The target was a spore coat protein from Bacillota: MLTEQEIMNNALKEMLFHEESMAKKYAHLSQQIHDPKLKQMLKEMEQGARNHYNTLTQTMSKFSIV

The starting antibody Fv, with heavy chain (HC) and light chain (LC) each numbered sequentially, was: VH: QVQLQQSGPRLVRPSQTLSLTCAISGDSVSASRIYWSWIRQSPSRGLEWLGRTYYYDVWVNDYAVSVKSRITVNPDTSRNQFTLQLNSVTPEDTALYYCARLIHSPKEYYFDYWGQGTLVTVSS VL: QSALTQPASVSGSPGQSITISCTGTSSDVGSLLFVSWYQQHPDKAPKVLLYDVNKRPSGVSSRFSGSKSGNTASLTISGLQAEDQADYHCSSLANMFSDVFGGGTKLTVL

The two are predicted to dock like this:
């Protein structure tokens, strides 16, 4: 049975790599889209993923995730 | 077994472009969960990460802020290699240049294979 | 990119244990996520010793161990041997767009 700390370590690391992947996909797709409304929406989703990534790194540091 | 073989000129004049190639055997430049990286080493700065290229449904590049305006890293799937271009070099760019493979996963994150190194001197 | 601080040099005698520190100097790298350590002998490329703070790849001696506390990661070499004389580098994820290396530490075995 995994401890709470082990569950947190595994989940936060996986979520970190997921947020990186999503941010970079949104960025790439927004460069290909010419419709200004859709392009702007994709840029906002990219920024959301980047914000989540930064929150995750700060959380992982605060709780000494390894 | 993965091997990284570097090639390129060892002497570059100031203001010119430094150009290096890293040929990959035993893996694909488009391999998932892999960053293909350039790192340089000098006595004054130690190891300095410069940038990377990788494939994650699209090609992505990330560059160190210190060189971002001058650097390009390009994959070449047909030759299974990746290149470094560093524009407008100065003597401060004199260093031993390495290419390296980084495993990028939640469970493993480190540079596991390195090229042999190419000493590039920038001087007039 | 020298946001990771290492001592410039350390020394020890055969059989002793020594510790090399790697300290984050900014909020971007102060977390020390995914810390790895590399050994570099003269005229050789770096070779990984540890990853994820304290995990050893296959073939790396158990004399090498790692730890992290706060903003400082540590590499400990126990039972120091002459062949351990080399340069040692730490590395960490800096942010989504970059990796970073420490300045390096020269280990001398006396």
């Amino acid at each position: 049975m995994l401890t709470e700390q082990e569950i947190m370590n595994n989940a936060l690391k996986e979520m970190l790599f997921h947020e990186e992947s999503m941010a970079k996909k949104y960025a790439h797709l927004s460069q290909q889209i010419h419709d200004p409304k859709l392009k702007q929406m994709l840029k906002e989703m990219e920024q959301g993923a980047r914000n989540h990534y930064n929150t995750l790194t700060q959380t992982m540091s605060k709780f000494s995730i390894v | 077994q993965v091997q990284l073989q570097q090639s390129g000129p060892r002497l570059v004049r100031p203001s010119q472009t430094l150009s290096l190639t890293c040929a990959i055997s035993g893996d694909s430049v488009s391999a998932s969960r892999i960053y293909w990286s350039w790192i340089r080493q000098s006595p004054s700065r130690g190891l300095e990460w410069l940038g990377r290229t990788y494939y994650y449904d699209v090609w992505v590049n990330d560059y160190a802020v210190s060189v971002k305006s001058r650097i390009t890293v390009n994959p070449d799937t047909s030759r299974n290699q990746f290149t470094l271009q560093l524009n407008s070099v100065t003597p401060e760019d004199t260093a031993l240049y390495y290419c390296a493979r980084l495993i990028h996963s939640p469970k493993e994150y480190y540079f596991d294979y390195w090229g042999q190194g190419t000493l590039v001197t920038v001087s007039s | 990119q020298s946001a990771l601080t290492q001592p410039a040099s350390v020394s020890g005698s055969p059989g002793q244990s020594i510790t090399i520190s790697c300290t984050g100097t900014s909020s971007d790298v102060g977390s020390l996520l995914f810390v790895s350590w590399y050994q570099q002998h003269p005229d050789k490329a770096p070779k990984v010793l540890l990853y994820d703070v304290n995990k050893r790849p296959s073939g790396v001696s158990s004399r090498f161990s790692g730890s992290k506390s706060g903003n400082t990661a540590s590499l400990t070499i126990s039972g120091l041997q002459a062949e351990d004389q080399a340069d040692y580098h730490c590395s960490s994820l800096a942010n989504m767009f970059s990796d970073v290396f420490g300045g390096g530490t020269k280990l001398t075995v006396l």

The structures and binding effects described here, however plausible, were computed and not measured.

## Design 1

HC Y56N, HC V60I and LC F34V were together predicted to impair binding. HC Y56 had rested against target S21 and K25, LC F34 against target K13, L16 and F17, while HC V60 only grazed target K24. Removing aromatic rings may have cost packing, but no reliable pose emerged to show which change mattered.

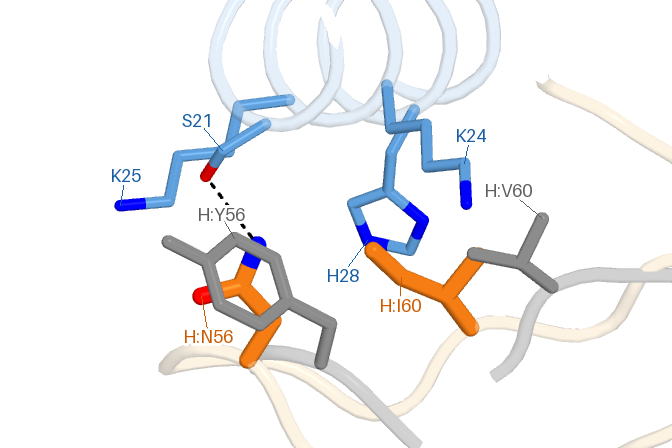
HC Y56N and HC V60I near target S21, K24, K25 and H28, with old side chains gray, new ones orange and target residues blue. In every panel, a dashed line is a polar contact in that particular model; the text goes by what most predictions agree on, which may be fewer bonds.

## Design 2

With LC N95V, predicted binding was weaker than for the start, still the running best. This CDR-L3 asparagine had only brushed target Y53, and the variant could not be placed with confidence, so the contacts left the result unexplained.

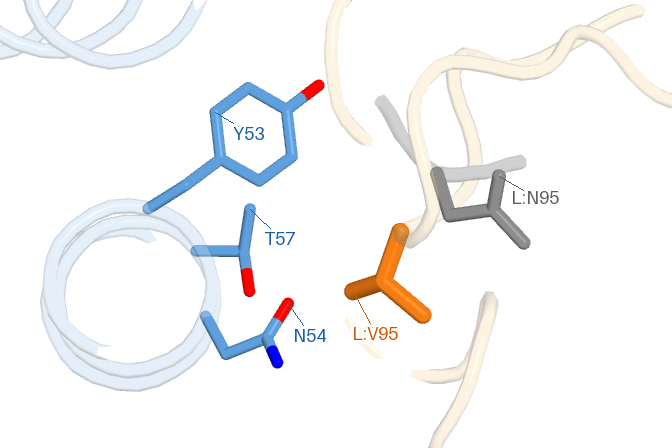
LC N95V beside target Y53, N54 and T57.

## Design 3

LC L33V was predicted to be harmful. The CDR-L1 leucine had spanned target T57 and M60, whereas the shorter valine kept only M60. Elsewhere, LC V53 gained contact with target V66, and HC D57 stopped packing against target K25. The loss of reach probably contributed.

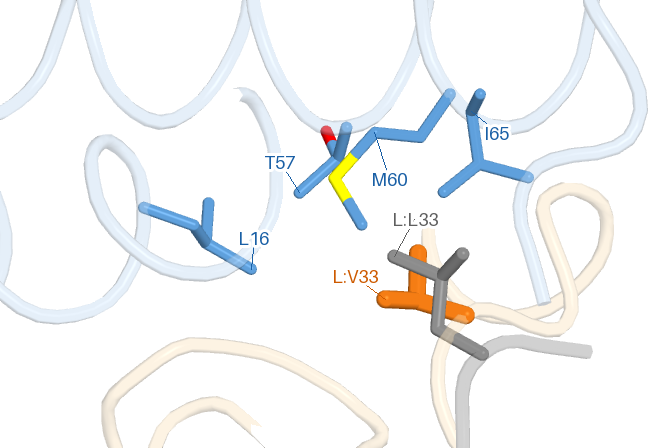
LC L33V among target L16, T57, M60 and I65.

## Design 4

Combining LC N95W, LC M96H and LC F97G made predicted binding far weaker. LC N95 had been peripheral, but LC M96 had nestled among target E20, A23, K24, R50 and Y53, with a backbone hydrogen bond to K24, and LC F97 had leaned on target K24 and R50. Rewriting this stretch of CDR-L3 plausibly spoiled a close fit, although the new pose was uncertain.

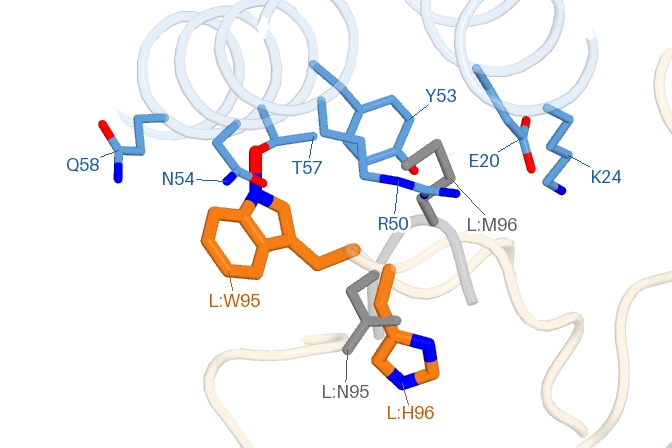
LC M96H and LC N95W with nearby target residues, including E20, K24, R50 and Y53.

## Design 5

HC H104Y was predicted to impair binding. The CDR-H3 histidine had both packed against target F17 and hydrogen-bonded to target E20. No dependable pose was obtained, but the longer tyrosine may have been unable to serve both roles.

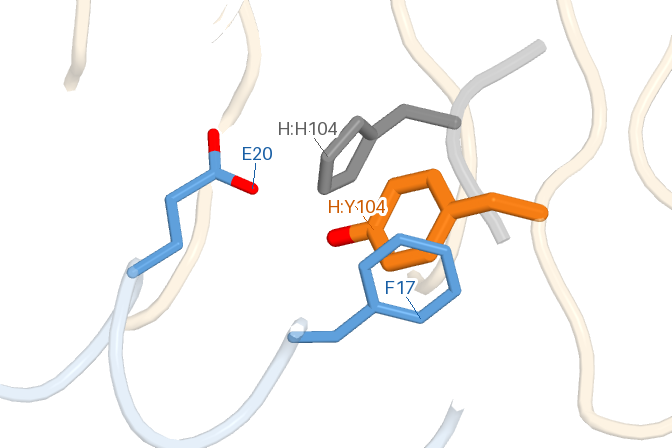
HC H104Y next to target F17 and E20.

## Design 6

HC Y56H, HC V60Y and LC D52K were jointly predicted to improve binding, and this design became the running best. In CDR-H2, HC H56 kept the packing against target K25 and added hydrogen bonds to S21 and K25, while HC Y60 lay against target K24, which valine had hardly reached.

In CDR-L2, however, LC K52 replaced a salt bridge to target K13 with a like-charge pairing. LC K55 no longer sat close to that lysine, and HC D57 lost its packing with target K25. The HC gains may have outweighed a charge penalty, but this design alone could not separate them.

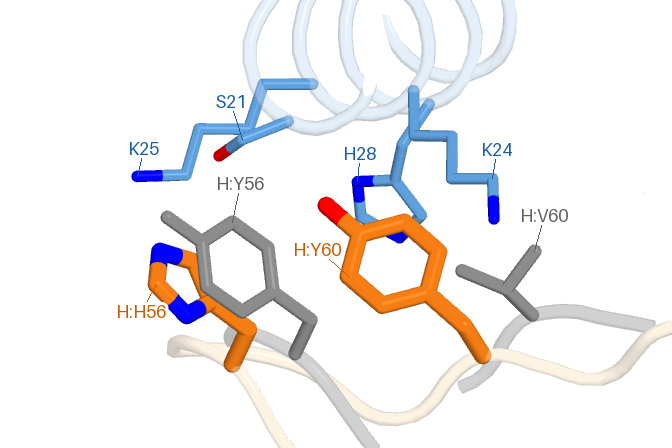
HC Y56H and HC V60Y alongside target S21, K24, K25 and H28.

## Design 7

Predicted binding fell below that of the new running best with HC P106K. The CDR-H3 proline had fitted against target K13, E14 and F17, and lysine retained only E14. HC H104 also lost its hydrogen bond to target E20. A new salt bridge from HC R33 to target E14 and a hydrogen bond from HC Y54 to target E20 apparently did not compensate.

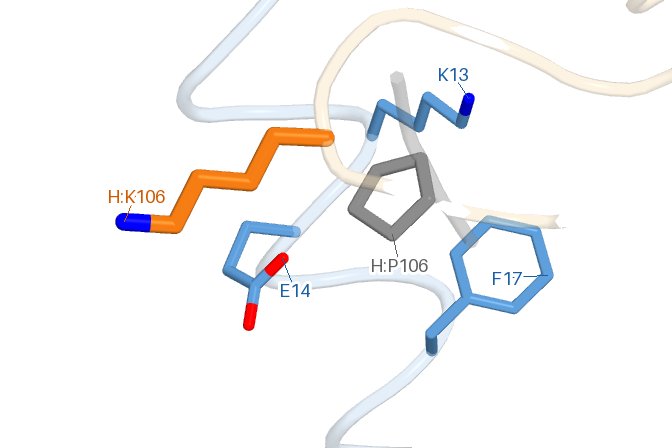
HC P106K facing target K13, E14 and F17.

## Design 8

LC F34Y was predicted to be harmless, but offered no clear advantage and was not kept. The ring traded target K13 and F17 for L16, and HC Y109 also lost target F17. In return, hydrogen bonds joined HC Y35 to target K24 and LC K68 to target S61, and LC K52 no longer lay near target K13. Gains and losses seemed to cancel.

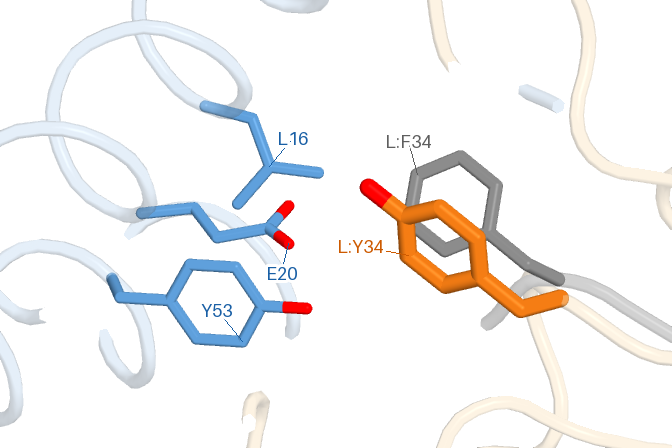
LC F34Y near target L16, E20 and Y53, with the old binder overlaid on the new pose.

## Design 9

HC Y60I, HC H104Y and LC M96P were predicted to impair binding severely. All the replaced residues had engaged the target: HC Y60 at K24, HC H104 at F17 and E20, and LC M96 across a patch including A23, R50 and Y53. Proline also restricts the backbone, but without a trustworthy pose the damage could not be apportioned.

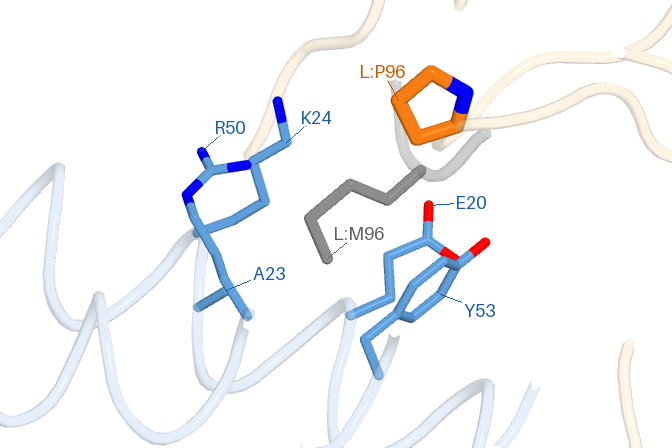
LC M96P among target E20, A23, K24, R50 and Y53.

## Design 10

HC S105W alone made predicted binding much weaker. Serine had skimmed target F17 and tryptophan packed against it, so the contacts did not account for the drop. One possibility is that such bulk fitted poorly between HC H104 and HC P106.

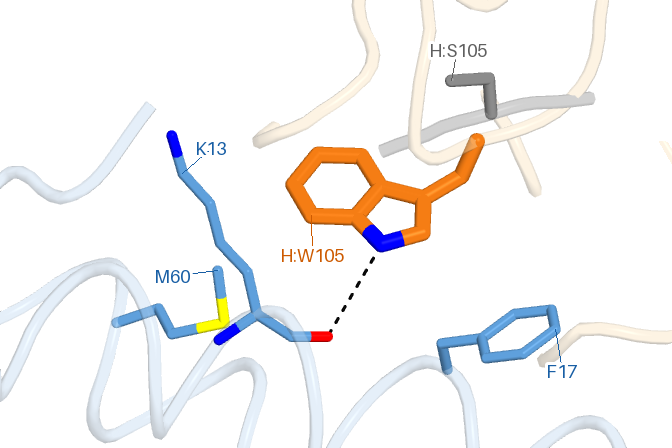
HC S105W near target K13, F17 and M60, with the old binder superimposed on the new pose.

## Design 11

Together, HC Y54G, LC S31N and LC L93H were predicted to be very harmful. Glycine gave up the packing and hydrogen bond between HC Y54 and target K24. LC N31 touched target S61 more lightly than serine had, and LC H93 exchanged packing against target F17 for hydrogen bonds to E20 and Y53.

HC R52 gained a salt bridge to target E20, but the hydrogen bonds from HC Y35 to target E20 and from the LC M96 backbone to target K24 disappeared. The new polar contacts seemingly could not replace the old network.

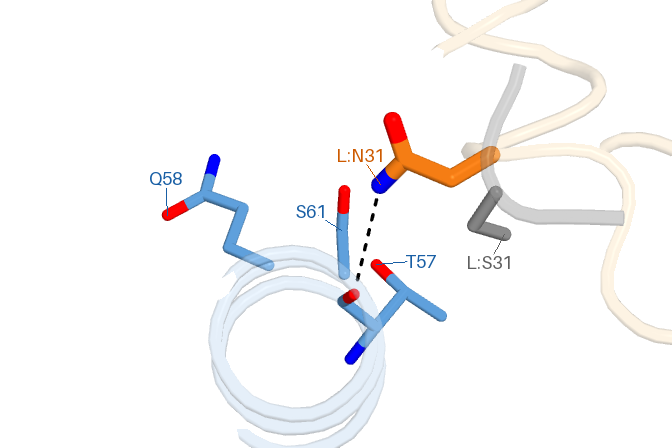
LC S31N beside target T57, Q58 and S61.

## Design 12

LC L33I weakened predicted binding. Like valine, isoleucine held target M60 but lost T57. Since isoleucine matches leucine in size, shape was the likelier cause: both replacements branch next to the backbone, whereas leucine branches farther out.

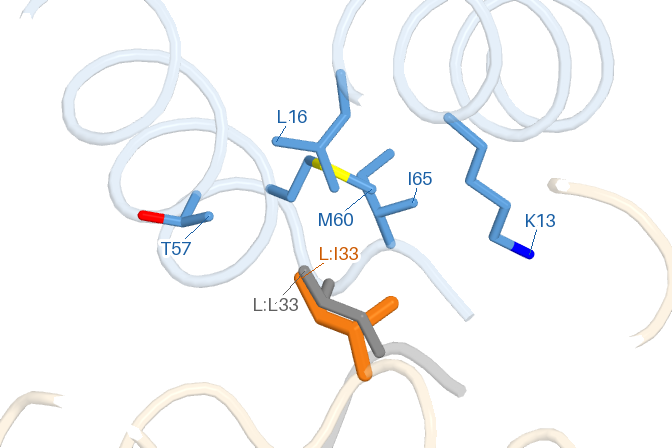
LC L33I with target K13, L16, T57, M60 and I65.

## Design 13

LC N95G was predicted to impair binding. Glycine made a backbone hydrogen bond to target Y53, but neighboring LC M96 lost its own to target K24. Since valine had also fared worse here, the asparagine may have helped shape the loop despite having little direct contact.

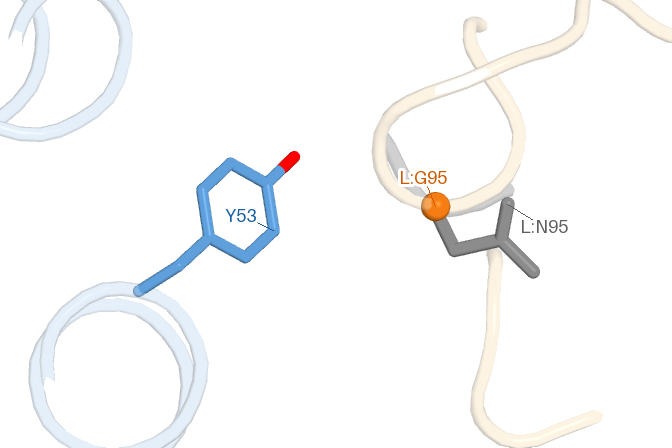
LC N95G next to target Y53.

## Design 14

Predicted binding was stronger with LC K52D, which restored the starting aspartate. A salt bridge to target K13 replaced the like-charge pairing, suggesting that the lysine in Design 6 had been a liability masked by the accompanying changes. This became the running best, retaining HC H56 and HC Y60.

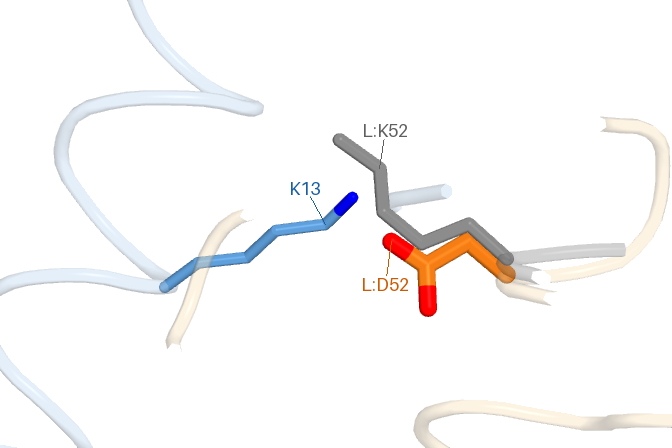
LC K52D opposite target K13.

## Design 15

LC F97D was predicted to be helpful and was carried into the running best. Phenylalanine had packed against target K24 and R50, whereas aspartate formed salt bridges with both. LC M96 gained packing against target K24, although it and HC Y54 lost their hydrogen bonds to that residue. An opposite charge appeared to suit this basic patch better than a nonpolar ring.

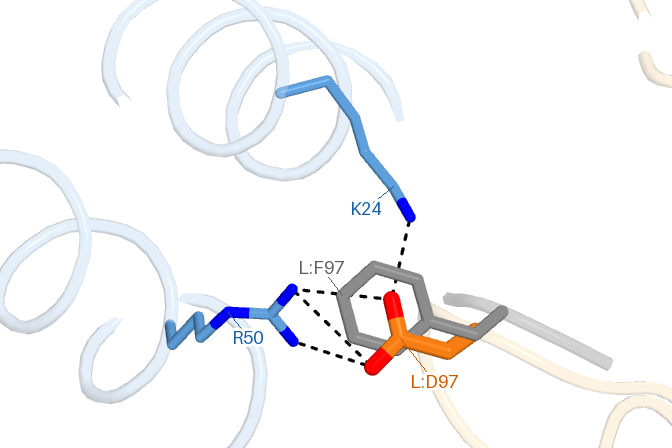
LC F97D with target K24 and R50.

## Design 16

With HC P106K, LC L33K and LC L93F, predicted binding was far weaker. HC K106 again kept only target E14, LC K33 lost target M60, and LC F93 settled against target Y53. HC Y109 and LC F34 both lost target F17, although HC R33 gained it. Eroded nonpolar packing was a likely cause, with no single change isolated.

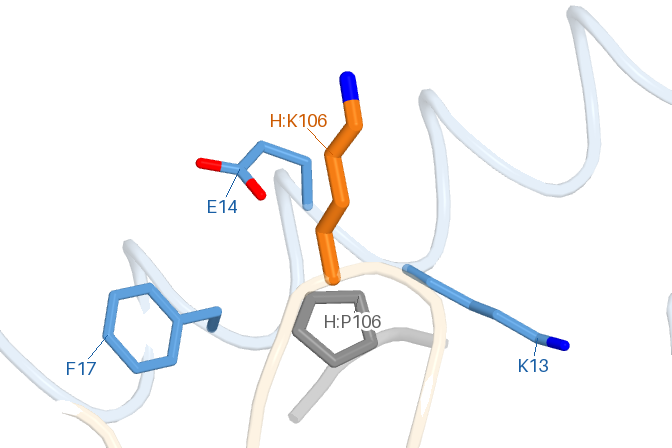
HC P106K near target K13, E14 and F17.

## Design 17

LC S31N left predicted binding essentially unchanged and was not kept. Asparagine packed against target S61, where serine had only grazed T57 and S61. This tolerance suggested that the other changes drove the loss in Design 11, though the background differed.

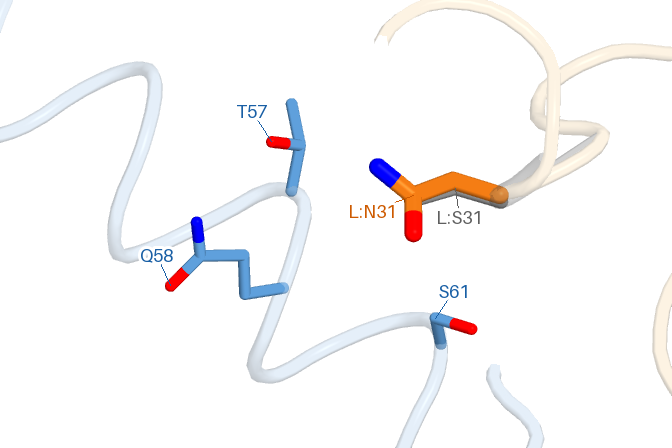
LC S31N alongside target T57, Q58 and S61.

## The final design

Design 15 was the overall best, differing from the start by HC Y56H, HC V60Y and LC F97D, with far stronger predicted binding and a confidently modelled interface.

Its sequence was: VH: QVQLQQSGPRLVRPSQTLSLTCAISGDSVSASRIYWSWIRQSPSRGLEWLGRTYYHDVWYNDYAVSVKSRITVNPDTSRNQFTLQLNSVTPEDTALYYCARLIHSPKEYYFDYWGQGTLVTVSS VL: QSALTQPASVSGSPGQSITISCTGTSSDVGSLLFVSWYQQHPDKAPKVLLYDVNKRPSGVSSRFSGSKSGNTASLTISGLQAEDQADYHCSSLANMDSDVFGGGTKLTVL

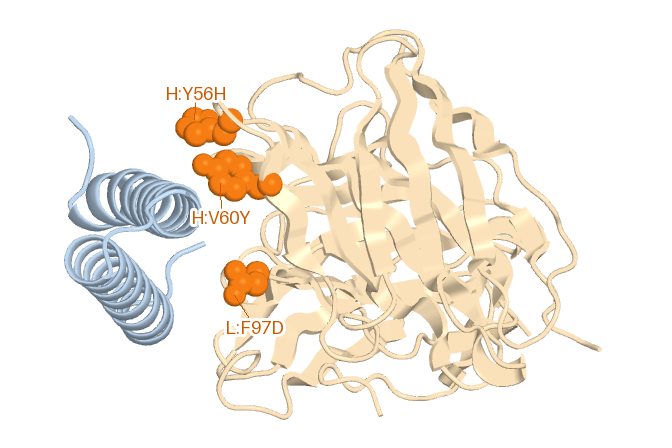
The whole final complex, with the target pale blue, the binder pale orange and side chains that differ from the start as orange spheres.

The predictions favored acidic side chains facing the target's basic residues: LC D52 at K13, LC D97 at K24 and R50, and the unvaried HC D57 and HC D62 at K25 and K24. They also favored HC H56 and HC Y60 as a pair, with the tyrosine against target K24 and H28, although the histidine was not among the main final contacts.

The preferred designs surrounded target F17 with the rings of HC H104, HC P106, HC Y109 and LC F34, and hydrogen-bonded target E20 through HC Y35 and HC H104. They kept LC L33 against target T57 and M60, and the flexible LC M96 in its broad patch. The changes to avoid were lysine at LC 52 or HC 106, larger rings at HC 104 or HC 105, beta-branching at LC 33, and valine or glycine at LC 95.